# Designing a nanobody against CapF

The target is the capsular polysaccharide assembling protein CapF C-terminal domain-containing protein from Bacteroidota.

Target sequence: MKITPLDSFSRDDRGYISEYTHERTGQHLIVFSKAGAVRGGHYHKGLSPSKDPEITILLSGTCTFTWRLAGELDSQSAQVVAPARVEVPPGVWHALYADTDTSFIEMNSLDEHVADTFYEE

Starting nanobody, numbered sequentially along the chain: QVQLQESGGGLVEAGGSLRLSCLGSGLTDDIIYVGWFRQAPGKEREFVASIIISTGTTNYADSVKGRFTISRDNAKNTVYLQMSSLKPEDTAVYYCAGLTRSYYPVWGQGTQVTVSS

Backbone model:
């Protein structure tokens, strides 16, 4: 589990500009979450290359990210403030709580998400 | 409680055609995406084709473009995979998968397709 703040190289009264590394081609998901929404509550097995690791770019807002090894009880949490890059390796259960309205890009297609998303029982 | 069931699999000669069906029961109006995936013995499961229910937007794996067509019959709550120009390499168990409005994948049990040379 890796959270990397993205440095702003331009910041003024209009806002900021930051870069992220273009690592994957094809379709990416764009996700908007209203404050209070929960996303995830699942893990991936690395069956898709785009889920080893899963890469999320938080574009706006603030969320609380909770994670643990799948099948284990002890979890960790961190608040993530945009702009940031979040990497989730396979076997890591994770959930995102939107502290504010948030937008993010997930560097995978919907097909890849369906193929490699699992829920614990 | 969405459940998916595949049908239409079987044995077919190379160059032939089959149509697979994916039928949802109960709460199918909660499904926003349907995809077909296949798994051959000793290989990983691979994407075949998908359709977004609301827009009709389709996507295909390169290996099946021009030979397979995914479609939906709104009246029957069924998604079809029309397979044409079948090759021995298409031999696999074919699975349909749906994505619910809550972003939760649901999988069918699979149907065997065998293409003989």

All structures and binding effects here are computed, and none has been measured in an experiment.

## Trial 1

Q: With asparagine in place of Val34 in the binder's CDR1 and phenylalanine in place of Tyr103 in CDR3, where does the variant land relative to the starting design?

A: Above it in predicted binding, so both mutations are carried forward. Position 34 makes no steady target contact before or after. Tyr103 rests against the target's Leu110, and phenylalanine keeps that contact while adding packing and a backbone hydrogen bond with the target's His113. A ring without a hydroxyl may suit this spot, though the trial cannot separate the two mutations.

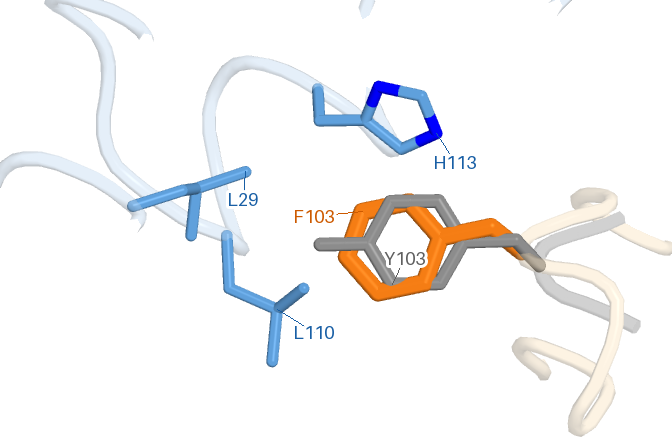
Phenylalanine in place of Tyr103 near the target's Leu29, Leu110 and His113, with the old side chain gray, the new one orange and target residues blue. In every panel, a dashed line is a polar contact in that particular model; some don't hold up in repeat predictions, and the text doesn't count them.

## Trial 2

Q: What do arginine in place of Ser50 in CDR2 and glutamine in place of Pro105 in CDR3 do to the strength of the complex?

A: They are predicted to weaken it and are dropped. Arg50 trades serine's hydrogen bond to the target's Asp111 for a salt bridge and packing. Gln105 keeps proline's contacts with the target's Val114 and Thr117 and adds Tyr119, while the binder's Glu44 reaches the target's Leu47. However, Phe103 loses its backbone bond to His113. The added contacts apparently fail to compensate, and neither mutation can be singled out.

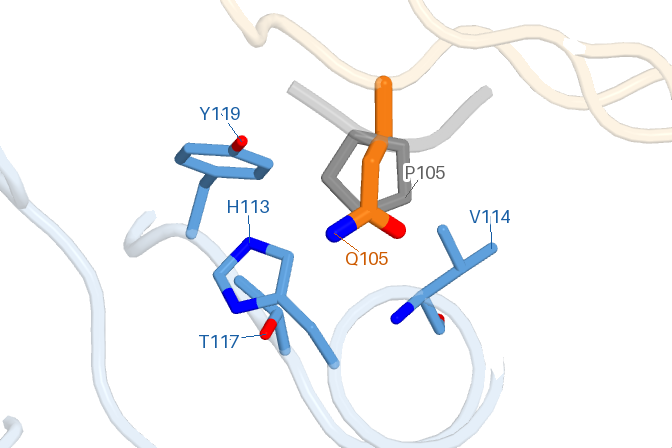
Glutamine in place of Pro105, with the target's His113, Val114, Thr117 and Tyr119.

## Trial 3

Q: Does asparagine in place of the binder's Ser50, on its own, damage binding?

A: It does, and predicted binding suffers badly. Asparagine still hydrogen-bonds to the target's Asp111, but the binder's Asn59 loses its bond to that aspartate, and the binder's Leu99 leaves the target's Leu110. The larger amide probably disturbs an arrangement that serine fits neatly.

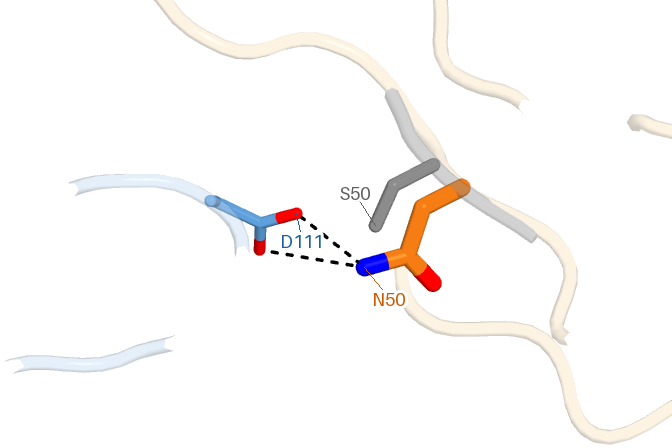
Asparagine in place of Ser50, with the target's Asp111.

## Trial 4

Q: Does a variant with leucine in place of Tyr33 in CDR1 and arginine in place of Ile52 in CDR2 lose affinity?

A: Yes, predicted affinity falls steeply, and no reliable bound structure emerges. Tyr33 lies against the target's Leu110, Asp111 and Val114 and hydrogen-bonds to Asp111, whereas Ile52 only grazes Leu110. Leucine cannot make that bond, and arginine brings charge near a nonpolar side chain. Either could contribute.

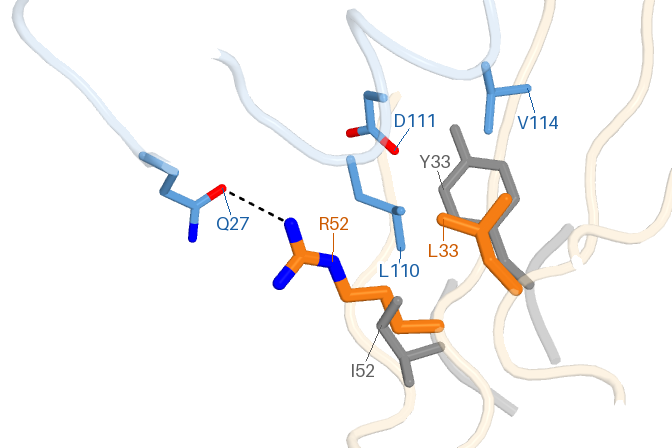
Leucine in place of Tyr33 and arginine in place of Ile52, with the target's Gln27, Leu110, Asp111 and Val114.

## Trial 5

Q: Would phenylalanine in place of Leu99 in CDR3 damage the interface?

A: Yes, binding is expected to suffer greatly. Leu99 sits against the target's Leu110 and Val114, and with phenylalanine the binder can no longer be placed with confidence. Both side chains are hydrophobic, so the likely difficulty is fitting a larger, rigid ring.

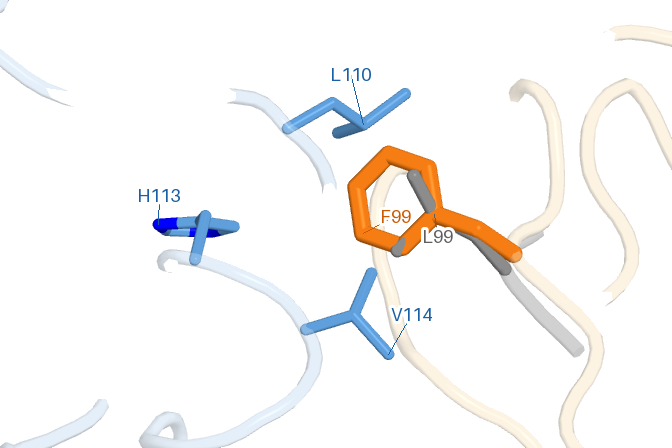
Phenylalanine in place of Leu99, with the target's Leu110, His113 and Val114.

## Trial 6

Q: Where does glutamate in place of Ala97, at the base of CDR3, land relative to the best design so far?

A: Far below it in predicted binding, with no dependable docking arrangement. Alanine only brushes the target's Val114. A light contact need not mean spare room, and glutamate may force both bulk and charge against a nonpolar surface.

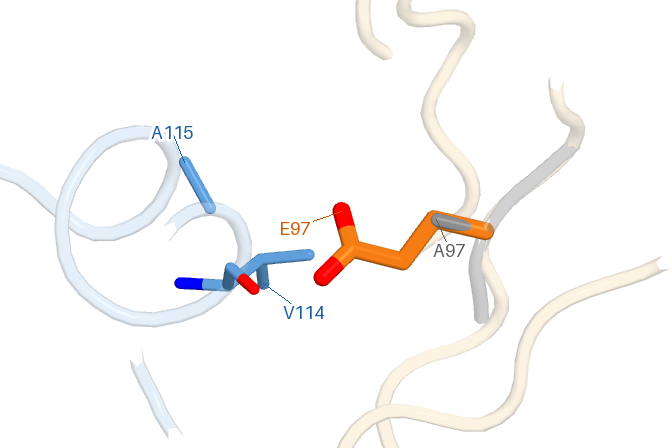
Glutamate in place of Ala97, laid onto the earlier design's pose beside the target's Val114 and Ala115.

## Trial 7

Q: What does leucine in place of Thr100 in CDR3 do to the strength of the complex?

A: It strengthens the modelled complex, and Leu100 is carried forward. Neither side chain touches the target steadily. Elsewhere, the binder's Ile52 settles against the target's Leu110 as Leu99 loses that contact. A shift in the loop is possible, but the contacts do not clearly explain the gain.

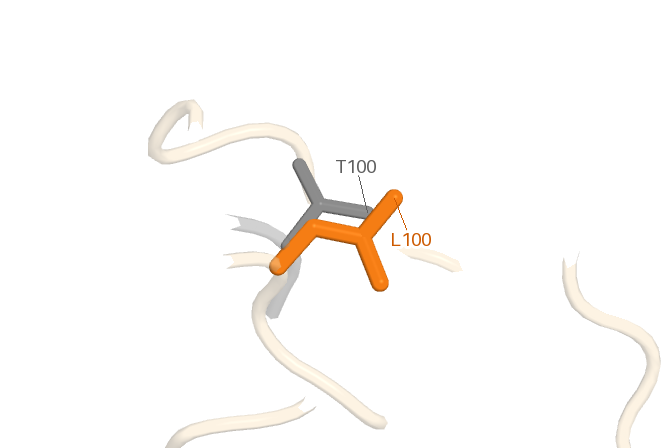
Leucine in place of Thr100, with no target residue close enough to be drawn.

## Trial 8

Q: Does serine in place of the binder's Phe103 damage binding?

A: It does, with a large predicted loss. In the best design so far, the ring lies against the target's Leu29, Leu110 and His113. Serine keeps the backbone bond to His113 but none of this packing, and Leu99 replaces Ile52 against Leu110. The backbone bond alone seems a poor substitute for a ring covering two leucines.

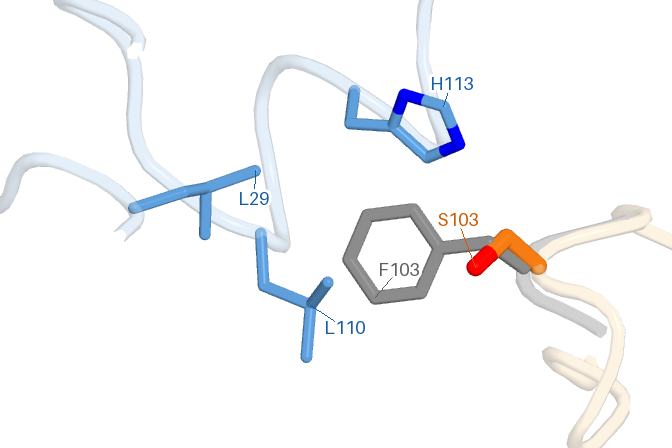
Serine in place of Phe103, with the target's Leu29, Leu110 and His113.

## Trial 9

Q: Does a variant with arginine in place of Leu99 and aspartate in place of Tyr104, both in CDR3, lose affinity?

A: Yes, computed affinity drops sharply, and the binding position becomes uncertain. In the best design so far, Leu99 contacts the target's His113 and Val114, and Tyr104 leans on the target's Tyr119. Charged side chains probably replace this packing poorly, though each mutation's share is unknown.

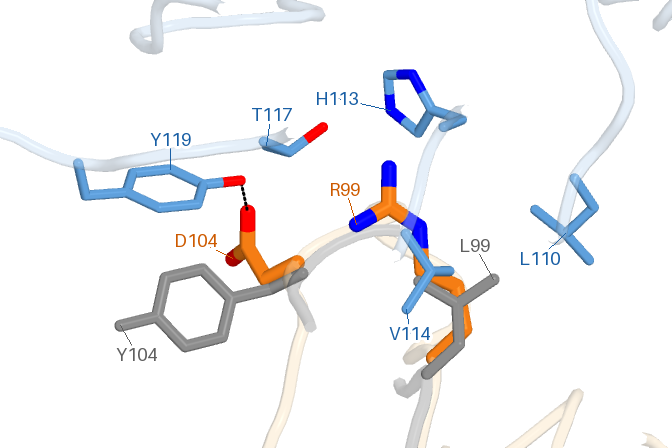
Arginine in place of Leu99 and aspartate in place of Tyr104, with the target's Leu110, His113, Val114, Thr117 and Tyr119.

## Trial 10

Q: Would methionine in place of the binder's Tyr33 damage the interface?

A: Yes, predicted binding is far poorer, and no convincing complex forms. Methionine offers hydrophobic bulk for the target's Leu110 and Val114, but has neither tyrosine's flat ring nor its hydroxyl for Asp111. This lone mutation suggests that being hydrophobic is not enough here.

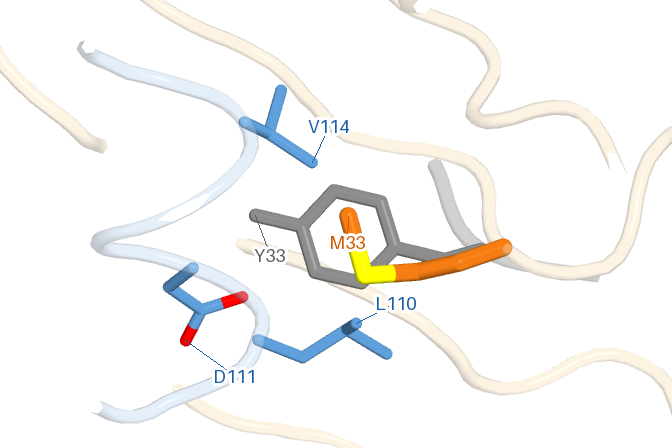
Methionine in place of Tyr33, with the target's Leu110, Asp111 and Val114.

## Trial 11

Q: Where does tyrosine in place of the binder's Phe103 land relative to the best design so far?

A: Below it in predicted binding. Restoring the original residue preserves the backbone bond to the target's His113 but gives up packing on Leu29, Leu110 and His113, and the binder's Ile52 also leaves Leu110. The hydroxyl may keep the ring from settling on this largely nonpolar patch. That supports a role for phenylalanine in trial 1, while the effect of Asn34 remains unknown.

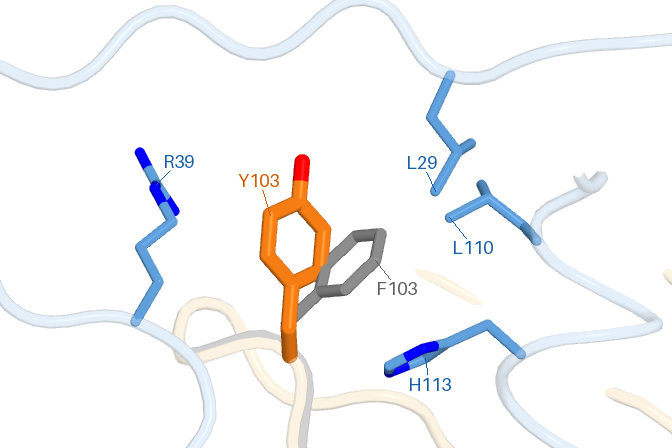
Tyrosine in place of Phe103, with the target's Leu29, Arg39, Leu110 and His113.

## Trial 12

Q: What does tyrosine in place of the binder's Ser50 do to the strength of the complex?

A: It greatly weakens the modelled complex. Serine's hydrogen bond to the target's Asp111 gives way to a glancing contact. The binder's Tyr33 loses both its bond and its packing with Asp111, and Ile52 leaves the target's Leu110. As with asparagine, a larger residue seems to crowd the partners around the aspartate.

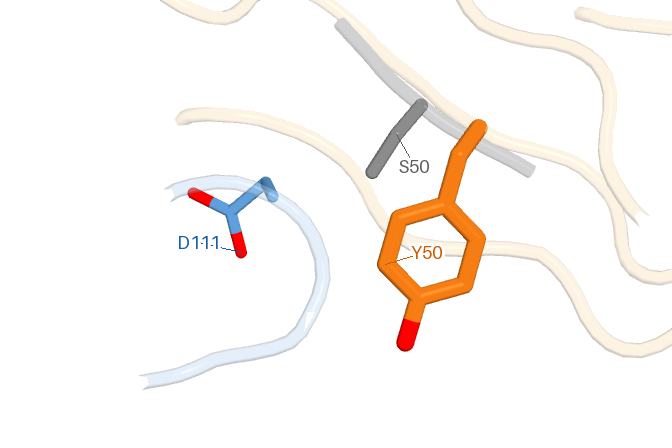
Tyrosine in place of Ser50, with the target's Asp111.

## Trial 13

Q: Does asparagine in place of the binder's Tyr33 damage binding?

A: It does, severely by prediction, leaving no trustworthy bound arrangement. Asparagine can donate hydrogen bonds, but it is probably too short and polar to reach the target's Asp111 while covering Leu110 and Val114 as tyrosine does.

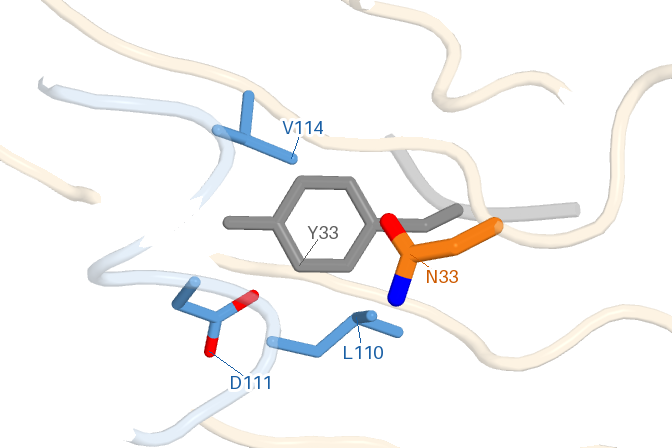
Asparagine in place of Tyr33, with the target's Leu110, Asp111 and Val114.

## Trial 14

Q: Does a variant with phenylalanine in place of Leu99 and tyrosine in place of Phe103, both in CDR3, lose affinity?

A: Yes, much of its predicted affinity is lost, along with any well-defined docking. The original pair covers the target's Leu29, Leu110, His113 and Val114. Each mutation is unfavorable alone, and this result resembles that of Phe99 in trial 5, suggesting that the ring at 99 again fits poorly.

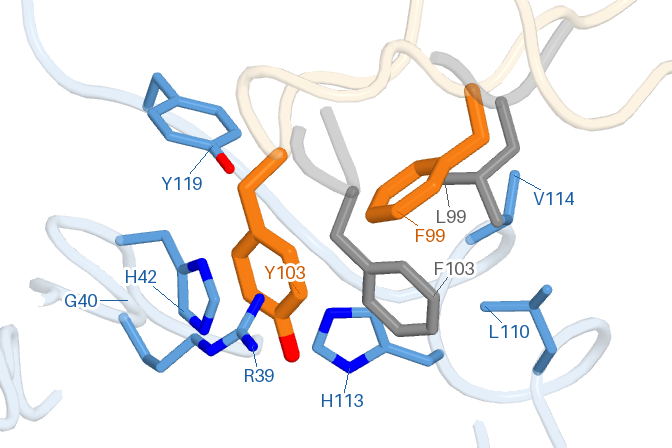
Phenylalanine in place of Leu99 and tyrosine in place of Phe103, with target residues including Leu110, His113 and Val114.

## Trial 15

Q: Would aspartate in place of the binder's Tyr33, together with lysine in place of its Tyr104, damage the interface?

A: Yes, binding is expected to suffer heavily, and the binder finds no reliable position. Aspartate would set a negative charge near the target's Asp111, where tyrosine offers a hydrogen bond, and lysine removes the ring that meets the target's Tyr119. Other losses of Tyr33 are so costly that this result says little about position 104.

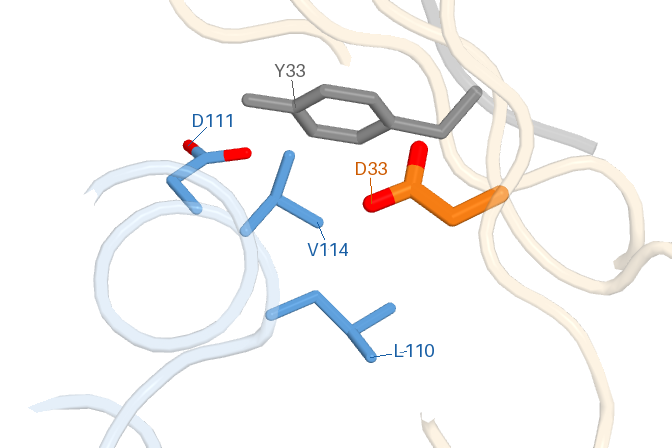
Aspartate in place of Tyr33, with the target's Leu110, Asp111 and Val114.

## Trial 16

Q: Where does isoleucine in place of Pro105 in CDR3 land relative to the best design so far?

A: Above it in predicted binding, so Ile105 is carried forward. It keeps proline's current packing on the target's Val114, Thr117 and Tyr119 and adds a backbone hydrogen bond to Tyr119. The binder's Glu44 gains the target's Leu47, while Ile52 leaves Leu110 and Phe103 loses its backbone bond to His113.

Unlike proline, isoleucine has a backbone NH to donate. So does glutamine, which makes no such bond in trial 2, so the branched, nonpolar side chain may also help seat the loop.

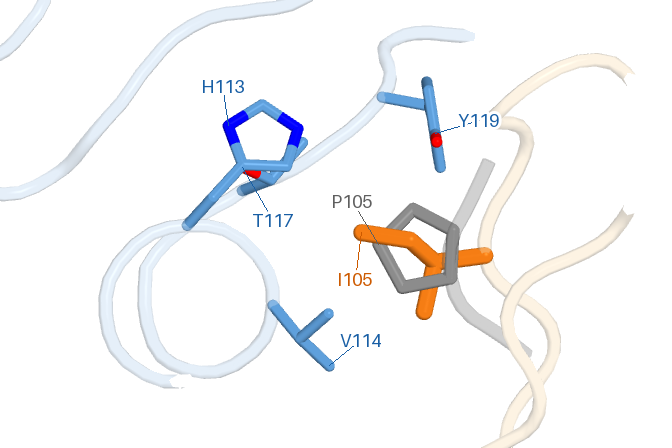
Isoleucine in place of Pro105, with the target's His113, Val114, Thr117 and Tyr119.

## Trial 17

Q: What does serine in place of Thr55 in CDR2 do to the strength of the complex?

A: Nothing notable is predicted, and Thr55 stays. Neither residue makes steady contact with the target, so removing a methyl group here probably leaves the interface undisturbed.

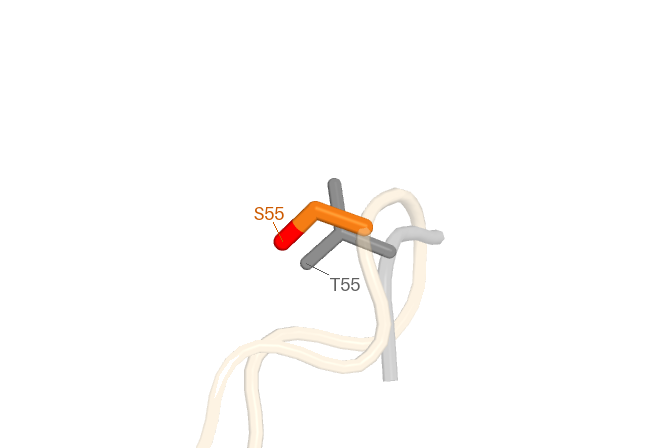
Serine in place of Thr55, with no target residue close enough to be drawn.

## Trial 18

Q: Do phenylalanine in place of Tyr33 in CDR1 and aspartate in place of Asn59 in CDR2 damage binding?

A: They do, and the predicted loss is large. Phe33 still covers the target's Leu110 and Val114 and touches Asp111, but cannot hydrogen-bond to it. Asp59 replaces another bond to Asp111 with a close approach of like charges. Lost bonds and repulsion plausibly both matter, although the mutations are not separated.

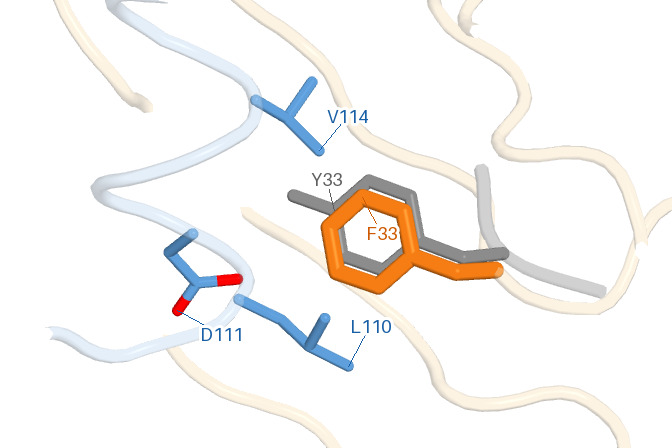
Phenylalanine in place of Tyr33, with the target's Leu110, Asp111 and Val114.

## Trial 19

Q: Does a variant with isoleucine in place of the binder's Tyr33 and serine in place of its Ile105 lose affinity?

A: Yes, predicted affinity falls a long way, with no credible bound structure. Isoleucine at 33 lacks the hydroxyl for the target's Asp111, and serine at 105 offers little surface for the target's Val114, Thr117 and Tyr119. Losing Tyr33 could be enough to explain this, so serine's own cost is unclear.

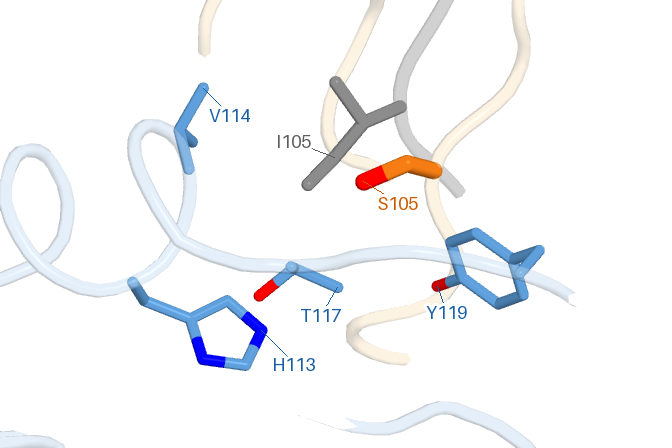
Serine in place of Ile105, with the target's His113, Val114, Thr117 and Tyr119.

## What this target wants

The best design overall comes from trial 16 and carries Asn34, Leu100, Phe103 and Ile105. Its predicted binding is far better than that of the start, and its interface is modelled with confidence.

Final sequence: QVQLQESGGGLVEAGGSLRLSCLGSGLTDDIIYNGWFRQAPGKEREFVASIIISTGTTNYADSVKGRFTISRDNAKNTVYLQMSSLKPEDTAVYYCAGLLRSFYIVWGQGTQVTVSS

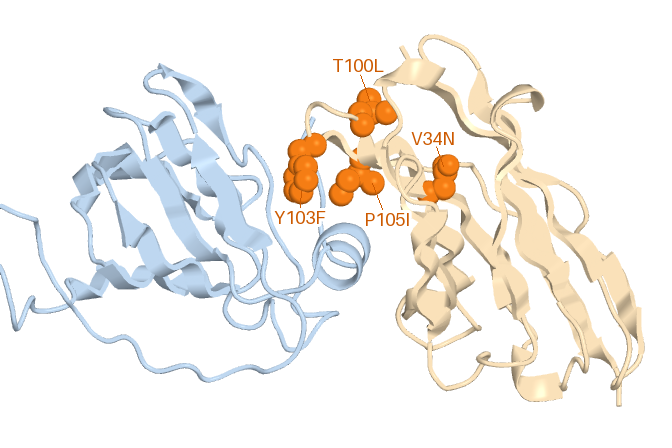
The final complex, with the target pale blue, the binder pale orange and side chains that differ from the start as orange spheres.

The predictions favor a binder that surrounds the target's Asp111 with hydrogen bonds, using tyrosine at 33, a small serine at 50 and a neutral asparagine at 59. Tyr33 also covers the target's Leu110 and Val114, and every variant lacking it fares far worse.

Around these bonds, they favor closely fitted hydrophobic side chains in CDR3. Leucine at 99 meets the target's Leu110, phenylalanine at 103 covers Leu29, Leu110 and His113, and isoleucine at 105 spans Val114, Thr117 and Tyr119, with a backbone bond to the last. Leucine at 100 helps without steady contact. The binder's Tyr104 rests on Tyr119, though it is never changed alone.

The framework completes the modelled interface, with its roles untested by mutation. The binder's Phe37 and Trp107 meet the target's Val114, Phe47 meets Asp111, and Glu44 meets Leu47, while Arg45 bonds to the backbone of Ala115 and lies against Phe118.

The predictions argue against replacing the binder's Tyr33, enlarging Ser50, putting a ring at 99, or using serine or tyrosine at 103. They also discourage glutamate at 97 and, less certainly, negative charge close to the target's Asp111.